The target is a putative transcription repressor of the PLATZ family from Medicago truncatula, possibly a single domain of the protein.

Target sequence: MMCVPWLVNLLAITSFFATCEAHPNKSRNERNKFCLDCNENPLCESCIESRHKDHLVIQIRRSSYNEVVKTTEIYKHVDLLGIQTYVINSSSVVYLNKRAHAQSKRFDLEKIGHSRDSFCKRCDIYLMDSTYFCSLACKVNLWSQSHFFLYNISMILGLDFVQKNFT

The binder is an antibody Fv, starting from: VH: QVQLVQSGAEVKKPGASVKVSCKASGYTITDRPLGWFRQAPGQGLEWIGDIYLSIRVRNYNEIFKGKATMTADTSTNTAYMELSSLRSEDTAVYYCSRILPYNIPDYWGQGTLVTVSS VL: DIQMTQRPDSLSASVGDRVTMSCKSSQSLYLKSKNENLLTWYQQKPGQPPKLLIYWASTRASGVPDRFSGSGSGTDFTFTISSLQPEDIATYYCQNSRREPITFGQGTKVEIK

Predicted starting complex, target first:
Amino acid sequence: MMCVPWLVNLLAITSFFATCEAHPNKSRNERNKFCLDCNENPLCESCIESRHKDHLVIQIRRSSYNEVVKTTEIYKHVDLLGIQTYVINSSSVVYLNKRAHAQSKRFDLEKIGHSRDSFCKRCDIYLMDSTYFCSLACKVNLWSQSHFFLYNISMILGLDFVQKNFT
Amino acid sequence: QVQLVQSGAEVKKPGASVKVSCKASGYTITDRPLGWFRQAPGQGLEWIGDIYLSIRVRNYNEIFKGKATMTADTSTNTAYMELSSLRSEDTAVYYCSRILPYNIPDYWGQGTLVTVSS
Amino acid sequence: DIQMTQRPDSLSASVGDRVTMSCKSSQSLYLKSKNENLLTWYQQKPGQPPKLLIYWASTRASGVPDRFSGSGSGTDFTFTISSLQPEDIATYYCQNSRREPITFGQGTKVEIK
Repeated sequence: MMCVPWLVNLLAITSFFATCEAHPNKSRNERNKFCLDCNENPLCESCIESRHKDHLVIQIRRSSYNEVVKTTEIYKHVDLLGIQTYVINSSSVVYLNKRAHAQSKRFDLEKIGHSRDSFCKRCDIYLMDSTYFCSLACKVNLWSQSHFFLYNISMILGLDFVQKNFT
Repeated sequence: QVQLVQSGAEVKKPGASVKVSCKASGYTITDRPLGWFRQAPGQGLEWIGDIYLSIRVRNYNEIFKGKATMTADTSTNTAYMELSSLRSEDTAVYYCSRILPYNIPDYWGQGTLVTVSS
Repeated sequence: DIQMTQRPDSLSASVGDRVTMSCKSSQSLYLKSKNENLLTWYQQKPGQPPKLLIYWASTRASGVPDRFSGSGSGTDFTFTISSLQPEDIATYYCQNSRREPITFGQGTKVEIK
């Protein structure tokens, strides 16, 4: 099993940033937290402080109508290899899902000299680095469809694809 | 095969610094977290921190912030850990290790003995 | 910080004996989202680095003989060698994999009578 159940749930959530009904009068009442201990619907800061203080929590951040997470918050829980990182507010982040407004599929042959292997292997969004996936979701989705493909990427990158039942 | 080979033993005086190297083979060192640990004579292991340069992470145990500095050289596939202002209680075997998700060191270097004495 | 306490500090047993040691953590190592207890066991022989034996409390690492097993949940964990062999002389450590800082027990030293 190459992905953890909580990651699949996280990537399917569409309700981040809604106002928390339990804390309507708090200044930080957007539901932008995900508790790894509980693997439940998004929570606000007050929910974390009151009921999840000693739990592993990540914050989902908004970036131009897309969700990101800081690499420092998630790298201990997910293998980020091959996923394009971005710098936002001096922090390294990854996207949860493909970007809604990202350019540009294969028509970019007119962009001088750029290789097609600079595109996301799942959704063909342009990648700025020599990476393979634009987002967590694209890596997870390609894995679920092609176990053999991820094996070959691991061999190309020099990765140990078969880890001790780790995934 | 994944292998981590560390630099040789060091003898240092109090107040000096030491830099331990850890050369990886069988994988690209900057593409996975690499941790540093120490073990004082006759004692258990203590985590110093981990480094994951390709995602811009240097994560230190609080007690080693300002004391330890972790770096890596991608051209030689080698990680480094430097300890400053050495004291006798820093005498230990220092290990590097690749860390799997959920804090699981799986492959370890052979260790580097650092002895701090006057 | 999660403190890890191992018992006994040392033990002696004969070749072929069943050997059992315990590890207690000061906080639960259970992670609900993964449904695993994030506890790791190592073997360390004199002059050698630690060798990974068991992760997630009960899963044997690749190449680890069947005589090594782990069990337990929450804060209480057990490591067992079902039939002690001469090459099993070592110190065994448990490790908290649940939270930072990563912490280790003080070890259980296993010797042959």

Binder residues are marked HC (heavy chain) or LC (light chain), and unmarked residues belong to the target. Numbering runs sequentially along each chain. Nothing here is measured: all structures and effects come from computational prediction.

The site spans a helical stretch bearing T71, Y75 and K76, the following loop from D79 to T85, and a patch around W6 and D37. HC CDR-H2 covers Y75, CDR-H3 reaches K76 and H77, and LC CDR-L1 and CDR-L3 face D37. The starting design is the first reference, and each variant is built on and compared with the reference of the moment.

Assuming the binder acquires LC R99K, the complex is predicted to be about as stable as before. The CDR-L3 arginine forms a salt bridge with D37, touches H55 and hydrogen-bonds to the D54 backbone. Lysine keeps only the backbone bond. The bridge appears dispensable, perhaps because LC R98 also pairs with D37.

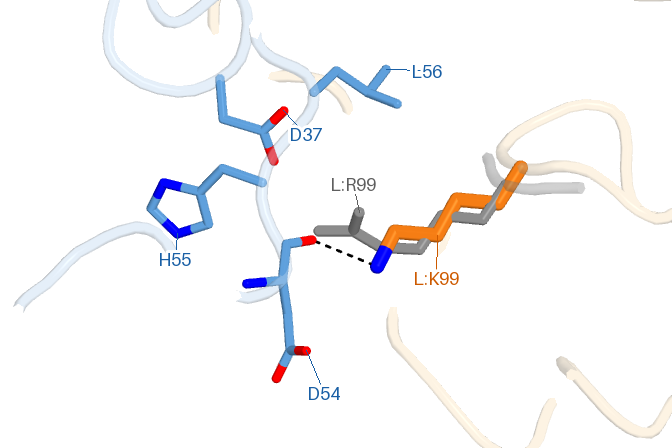
LC R99K near D37, D54 and H55, with the old side chain gray, the new one orange and target residues blue. Here and below, any dashes link polar atoms that lie close in one sampled model; some don't hold up in repeat predictions, and the text doesn't count them.

With HC D31N/LC T59S, predicted affinity holds steady. In CDR-H1, asparagine rests against L81 just as aspartate does, suggesting that this contact needs no charge. LC position 59 in CDR-L2 has no lasting contact with either side chain.

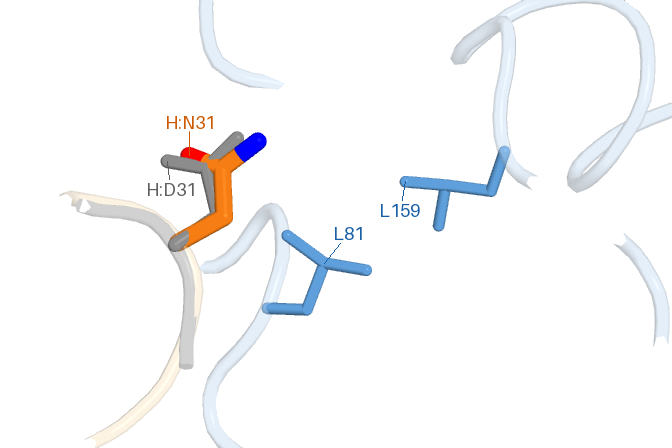
HC D31N beside L81 and L159.

Introducing HC D50G/LC S33T is expected to lower binding sharply, and the complex can no longer be placed reliably. Glycine removes the CDR-H2 carboxylate that hydrogen-bonds to Y75 and pairs with K76. Threonine adds a methyl group where the CDR-L1 serine fits against W6 and bonds to the backbone of L36 and D37. Either could be responsible.

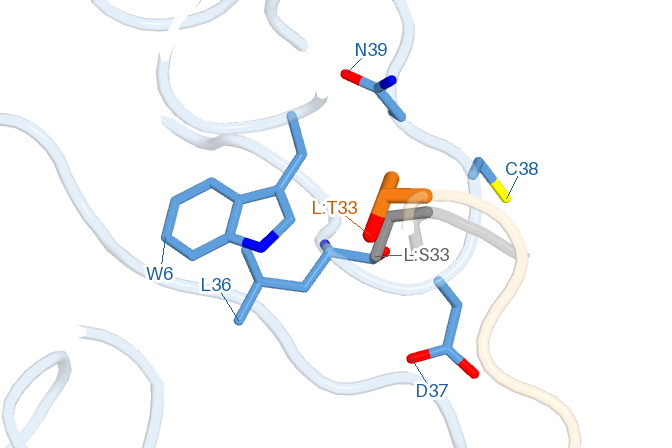
LC S33T laid onto the earlier design's pose, near W6, L36 and D37.

The sequence containing HC V57I/LC R60M binds more loosely in the model. Isoleucine keeps valine's contacts with T72 and Y75, but HC I55 loses its backbone bond to T71 and its contact with L80, and HC R56 leaves S92. The extra carbon may displace CDR-H2, although LC R60M, which is off the interface, is not separately tested.

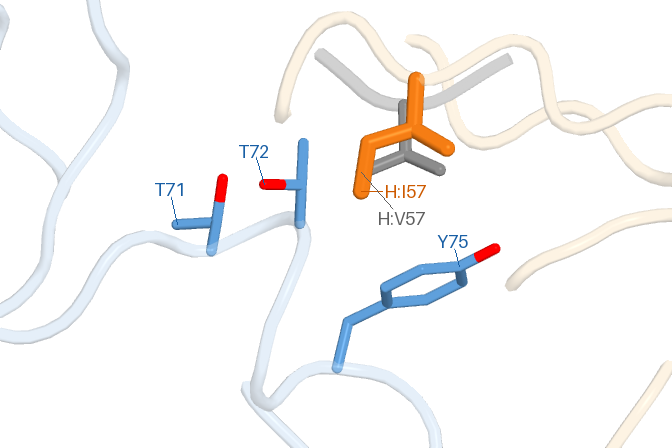
HC V57I beside T71, T72 and Y75.

Given HC D50L, the modelled complex is far less stable, with no dependable binding mode. Leucine is close to aspartate in size but can bond to neither the Y75 hydroxyl nor the K76 amine. This lone mutation suggests that the pocket needs polar partnering as well as filling.

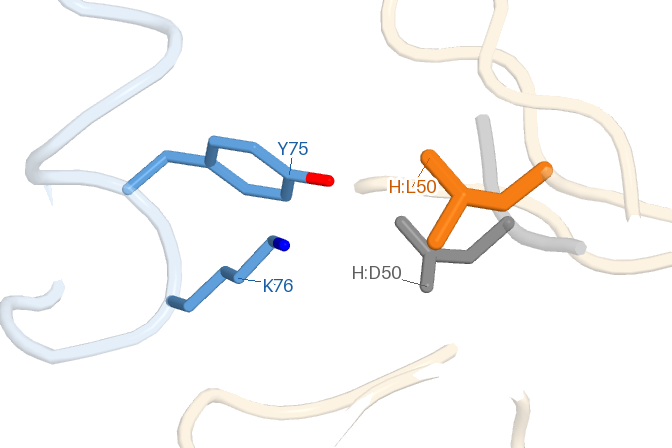
HC D50L facing Y75 and K76.

When the binder is modified by HC R32D, its predicted affinity falls. The CDR-H1 salt bridge to D79 disappears, the pose shifts, and the aspartate pairs with K164 instead. Repulsion from D79 plausibly outweighs the new pairing.

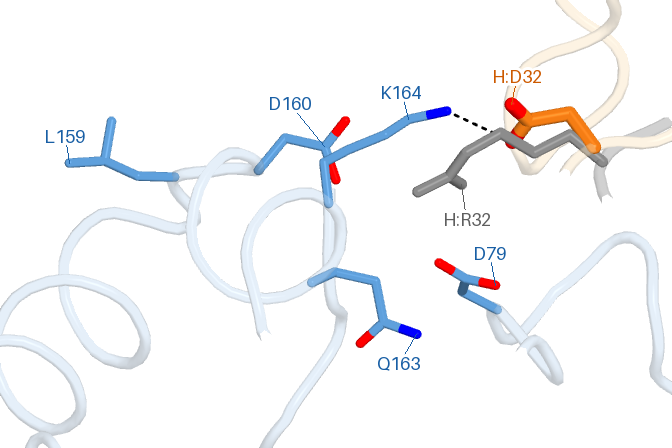
HC R32D near D79 and K164.

Introducing HC Y52E/LC R98E is predicted to weaken binding greatly, leaving the pose uncertain. One mutation replaces a CDR-H2 ring lying against Y75 with a charge. The other reverses the CDR-L3 charge that pairs with D37, on a side chain that also touches L56. Both look unfavorable, but their shares cannot be separated.

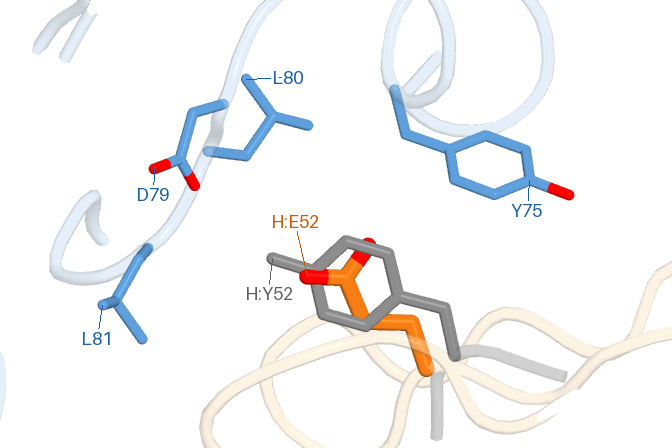
HC Y52E near Y75, D79 and L80.

The sequence containing HC P33E is computed to bind far more loosely, without a credible pose. The CDR-H1 proline gives Y75 a compact, nonpolar surface. Glutamate probably crowds the ring and loosens the loop, whatever attraction nearby K76 offers.

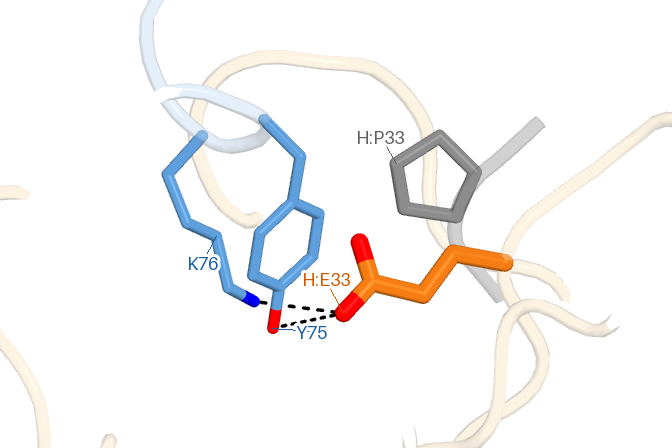
HC P33E beside Y75 and K76.

Assuming the binder acquires HC D50Y/D106Y, the predicted complex is much less stable and its arrangement unresolved. Tyrosine puts a bulky, neutral ring in place of the carboxylate serving Y75 and K76. HC D106 makes no regular target contact, though it could influence the shape of CDR-H3.

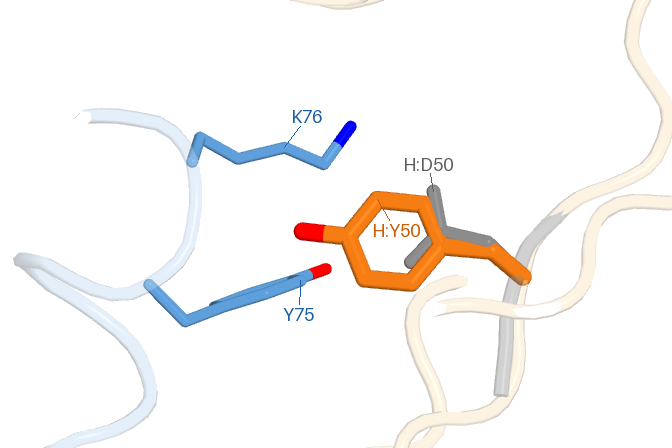
HC D50Y laid onto the earlier design's pose, near Y75 and K76.

With HC Y27F/LC E100R, predicted affinity drops steeply and no trustworthy pose emerges. HC Y27 in CDR-H1 sits outside the interface, whereas LC E100 in CDR-L3 forms a salt bridge with K76. Placing arginine against that lysine is the likelier cause, though it is not isolated.

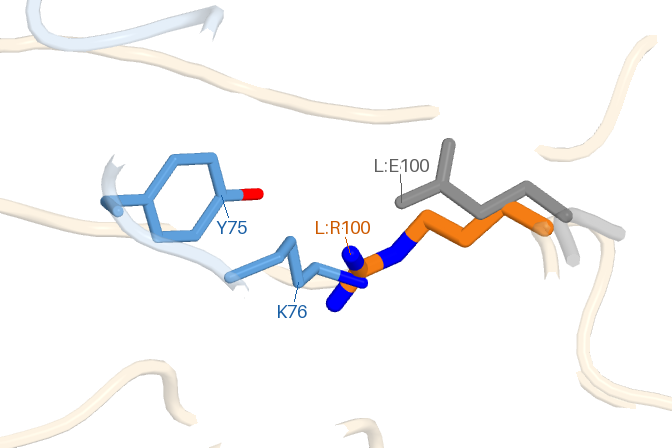
LC E100R laid onto the earlier design's pose, near Y75 and K76.

Introducing LC K34N is expected to raise binding. The CDR-L1 lysine only grazes V4, while the shorter, neutral asparagine hydrogen-bonds to W6. The pose shifts, bringing HC P101 against V78 and costing HC I55 its backbone bond to T71 and its contacts with L80 and T85. The new bond and the repositioning may both contribute. This variant becomes the reference.

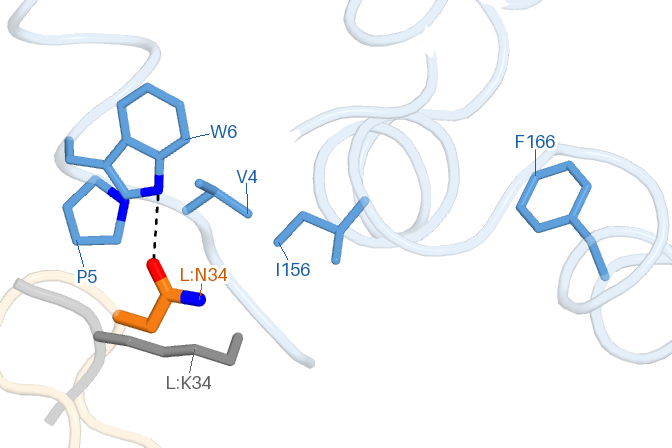
LC K34N near V4 and W6.

The sequence containing HC I55M/LC S62M binds more tightly in the model. In the reference, the CDR-H2 isoleucine touches just T71 and Y75. With another shift in pose, methionine leaves Y75, lies against T71, L80 and T85, and makes backbone hydrogen bonds with T71 and S92. HC R56, HC N59 and HC Y102 also regain contacts with S92, Y75 and H77, respectively.

A flexible, unbranched side chain may suit this partly nonpolar patch, but LC S62M, which gives up a faint contact with K164, could also matter. Both mutations pass into the new reference.

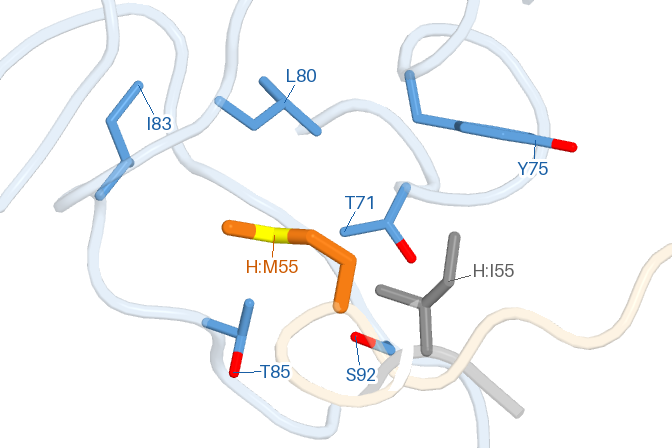
HC I55M among T71, L80, T85 and S92.

Given HC S54T/LC N34H, the predicted stability of the complex is about unchanged. In CDR-H2, threonine skims T85 as serine does. Histidine retains the hydrogen bond to W6 and also leans against it, so either neutral polar side chain seems adequate there. The reference stands.

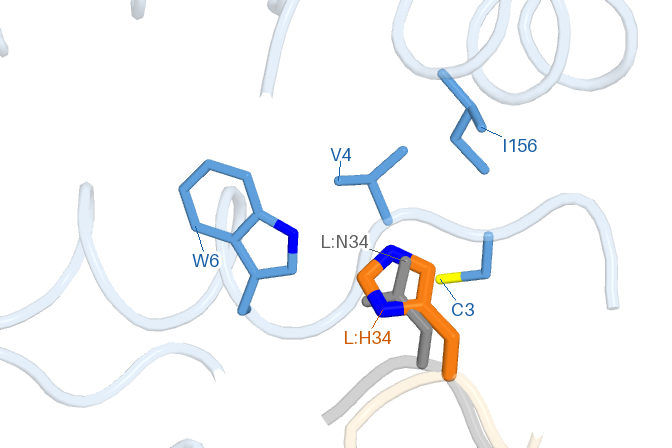
LC N34H near V4 and W6.

When the binder is modified by HC R32Y, its computed affinity stays level. Tyrosine gives up the D79 salt bridge but contacts L81 and L159 and hydrogen-bonds to the L159 backbone. These gains apparently compensate, so the position can do without a positive charge even though it tolerates aspartate poorly.

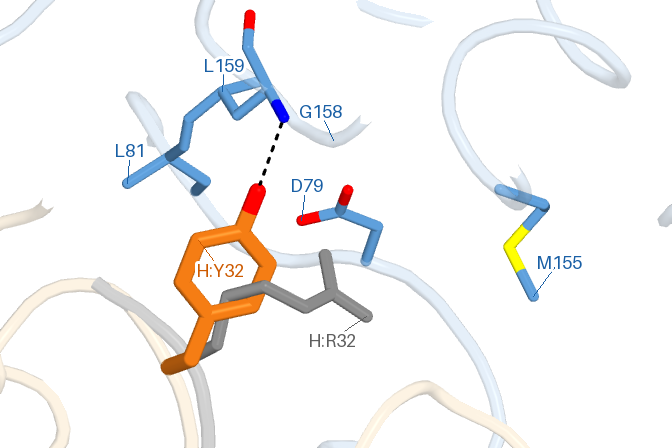
HC R32Y near D79, L81 and L159.

Introducing HC D50Y/LC K32R is predicted to lower binding severely. Tyrosine still touches and hydrogen-bonds to Y75 but cannot form the K76 salt bridge. HC P33 also loses Y75, and the bonds from HC Y102 to W6 and HC N103 to K76 disappear. In CDR-L1, arginine merely firms up a marginal contact with D37. Disruption by the bulky ring is the more plausible explanation, consistent with the other HC D50 variants.

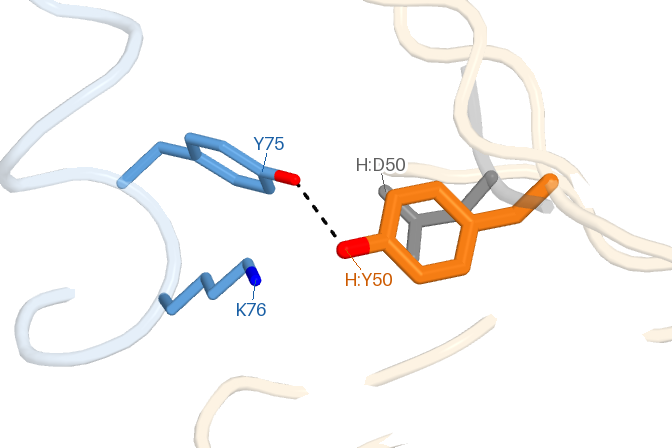
HC D50Y facing Y75 and K76.

The sequence containing HC Y102L/N103L is expected to bind about as tightly as the reference. HC L102 keeps the backbone-to-backbone bond with K76 but loses W6 and H77, while HC L103 swaps a hydrogen bond to K76 for nonpolar contact. New contacts from HC P101 and LC W56 to L157 may offset these losses. The bridge from HC D50 to K76 also disappears, so that bridge alone probably does not explain the sensitivity of HC position 50.

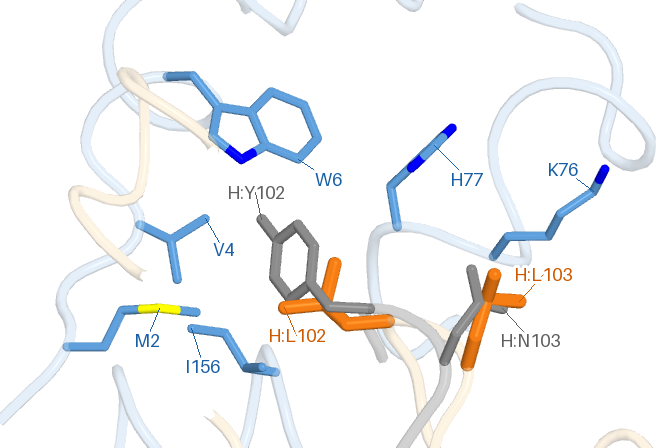
HC Y102L/N103L near W6, K76 and H77.

Assuming the binder acquires LC R99T/E100D, the complex is predicted to be more stable. Threonine abandons D37 and the D54 backbone and only brushes L56, while aspartate preserves the salt bridge to K76. LC R98 now bonds to the D54 backbone as well as pairing with D37. The contacts do not clearly explain the gain, and neither mutation can be credited alone. Both are kept.

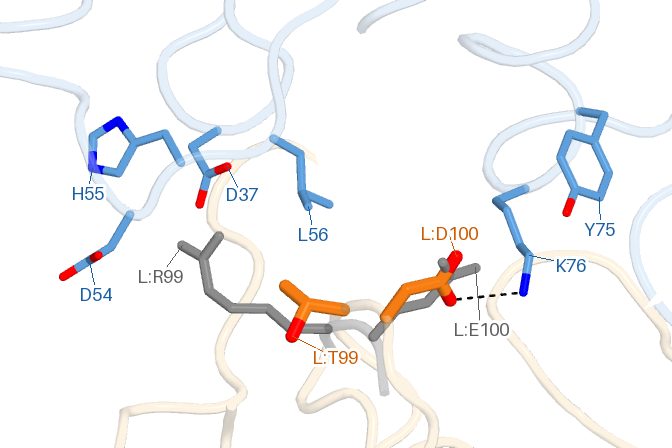
LC R99T/E100D near D37, D54, L56 and K76.

This last reference is the best design overall. It carries HC I55M and LC K34N/S62M/R99T/E100D and is predicted to bind far better than the start, with a confidently modelled interface. The bond from LC N34 to W6 is not among its steady contacts, and LC W56 now lies against M2 and I156.

Final sequence: VH: QVQLVQSGAEVKKPGASVKVSCKASGYTITDRPLGWFRQAPGQGLEWIGDIYLSMRVRNYNEIFKGKATMTADTSTNTAYMELSSLRSEDTAVYYCSRILPYNIPDYWGQGTLVTVSS VL: DIQMTQRPDSLSASVGDRVTMSCKSSQSLYLKSNNENLLTWYQQKPGQPPKLLIYWASTRAMGVPDRFSGSGSGTDFTFTISSLQPEDIATYYCQNSRTDPITFGQGTKVEIK

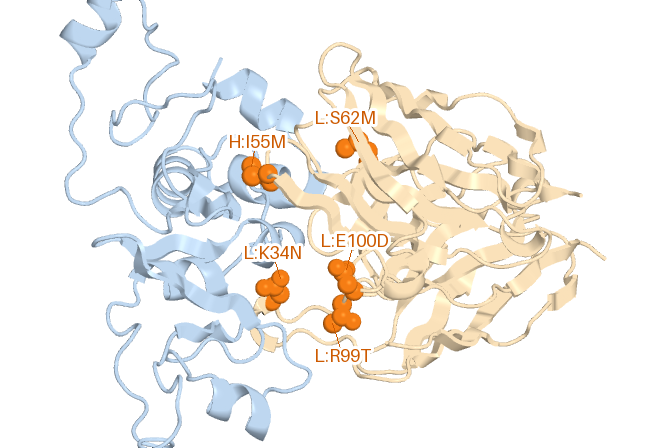
The final complex, with the target pale blue, the binder pale orange and side chains that differ from the start as orange spheres.

The predictions favor a binder centered on Y75 and K76. Around Y75 they favor the compact HC P33, the ring of HC Y52 and the small carboxylate of HC D50, with another acid at LC position 100 for K76. The best design places methionine at HC position 55 against T71, L80 and T85, with valine at HC position 57. On the other flank, it pairs LC R98 with D37 and keeps a small serine at LC position 33, followed by a neutral polar residue near W6.

There is more freedom at HC positions 31, 32, 102 and 103, and LC position 99 need not be charged. The clearest things to avoid are leucine at HC position 50, glutamate at HC position 33 and an acid facing D79. Paired mutations also argue against glycine or tyrosine at HC position 50, charge reversals facing K76 or D37, loss of the HC Y52 ring, and added bulk at HC position 57 or LC position 33.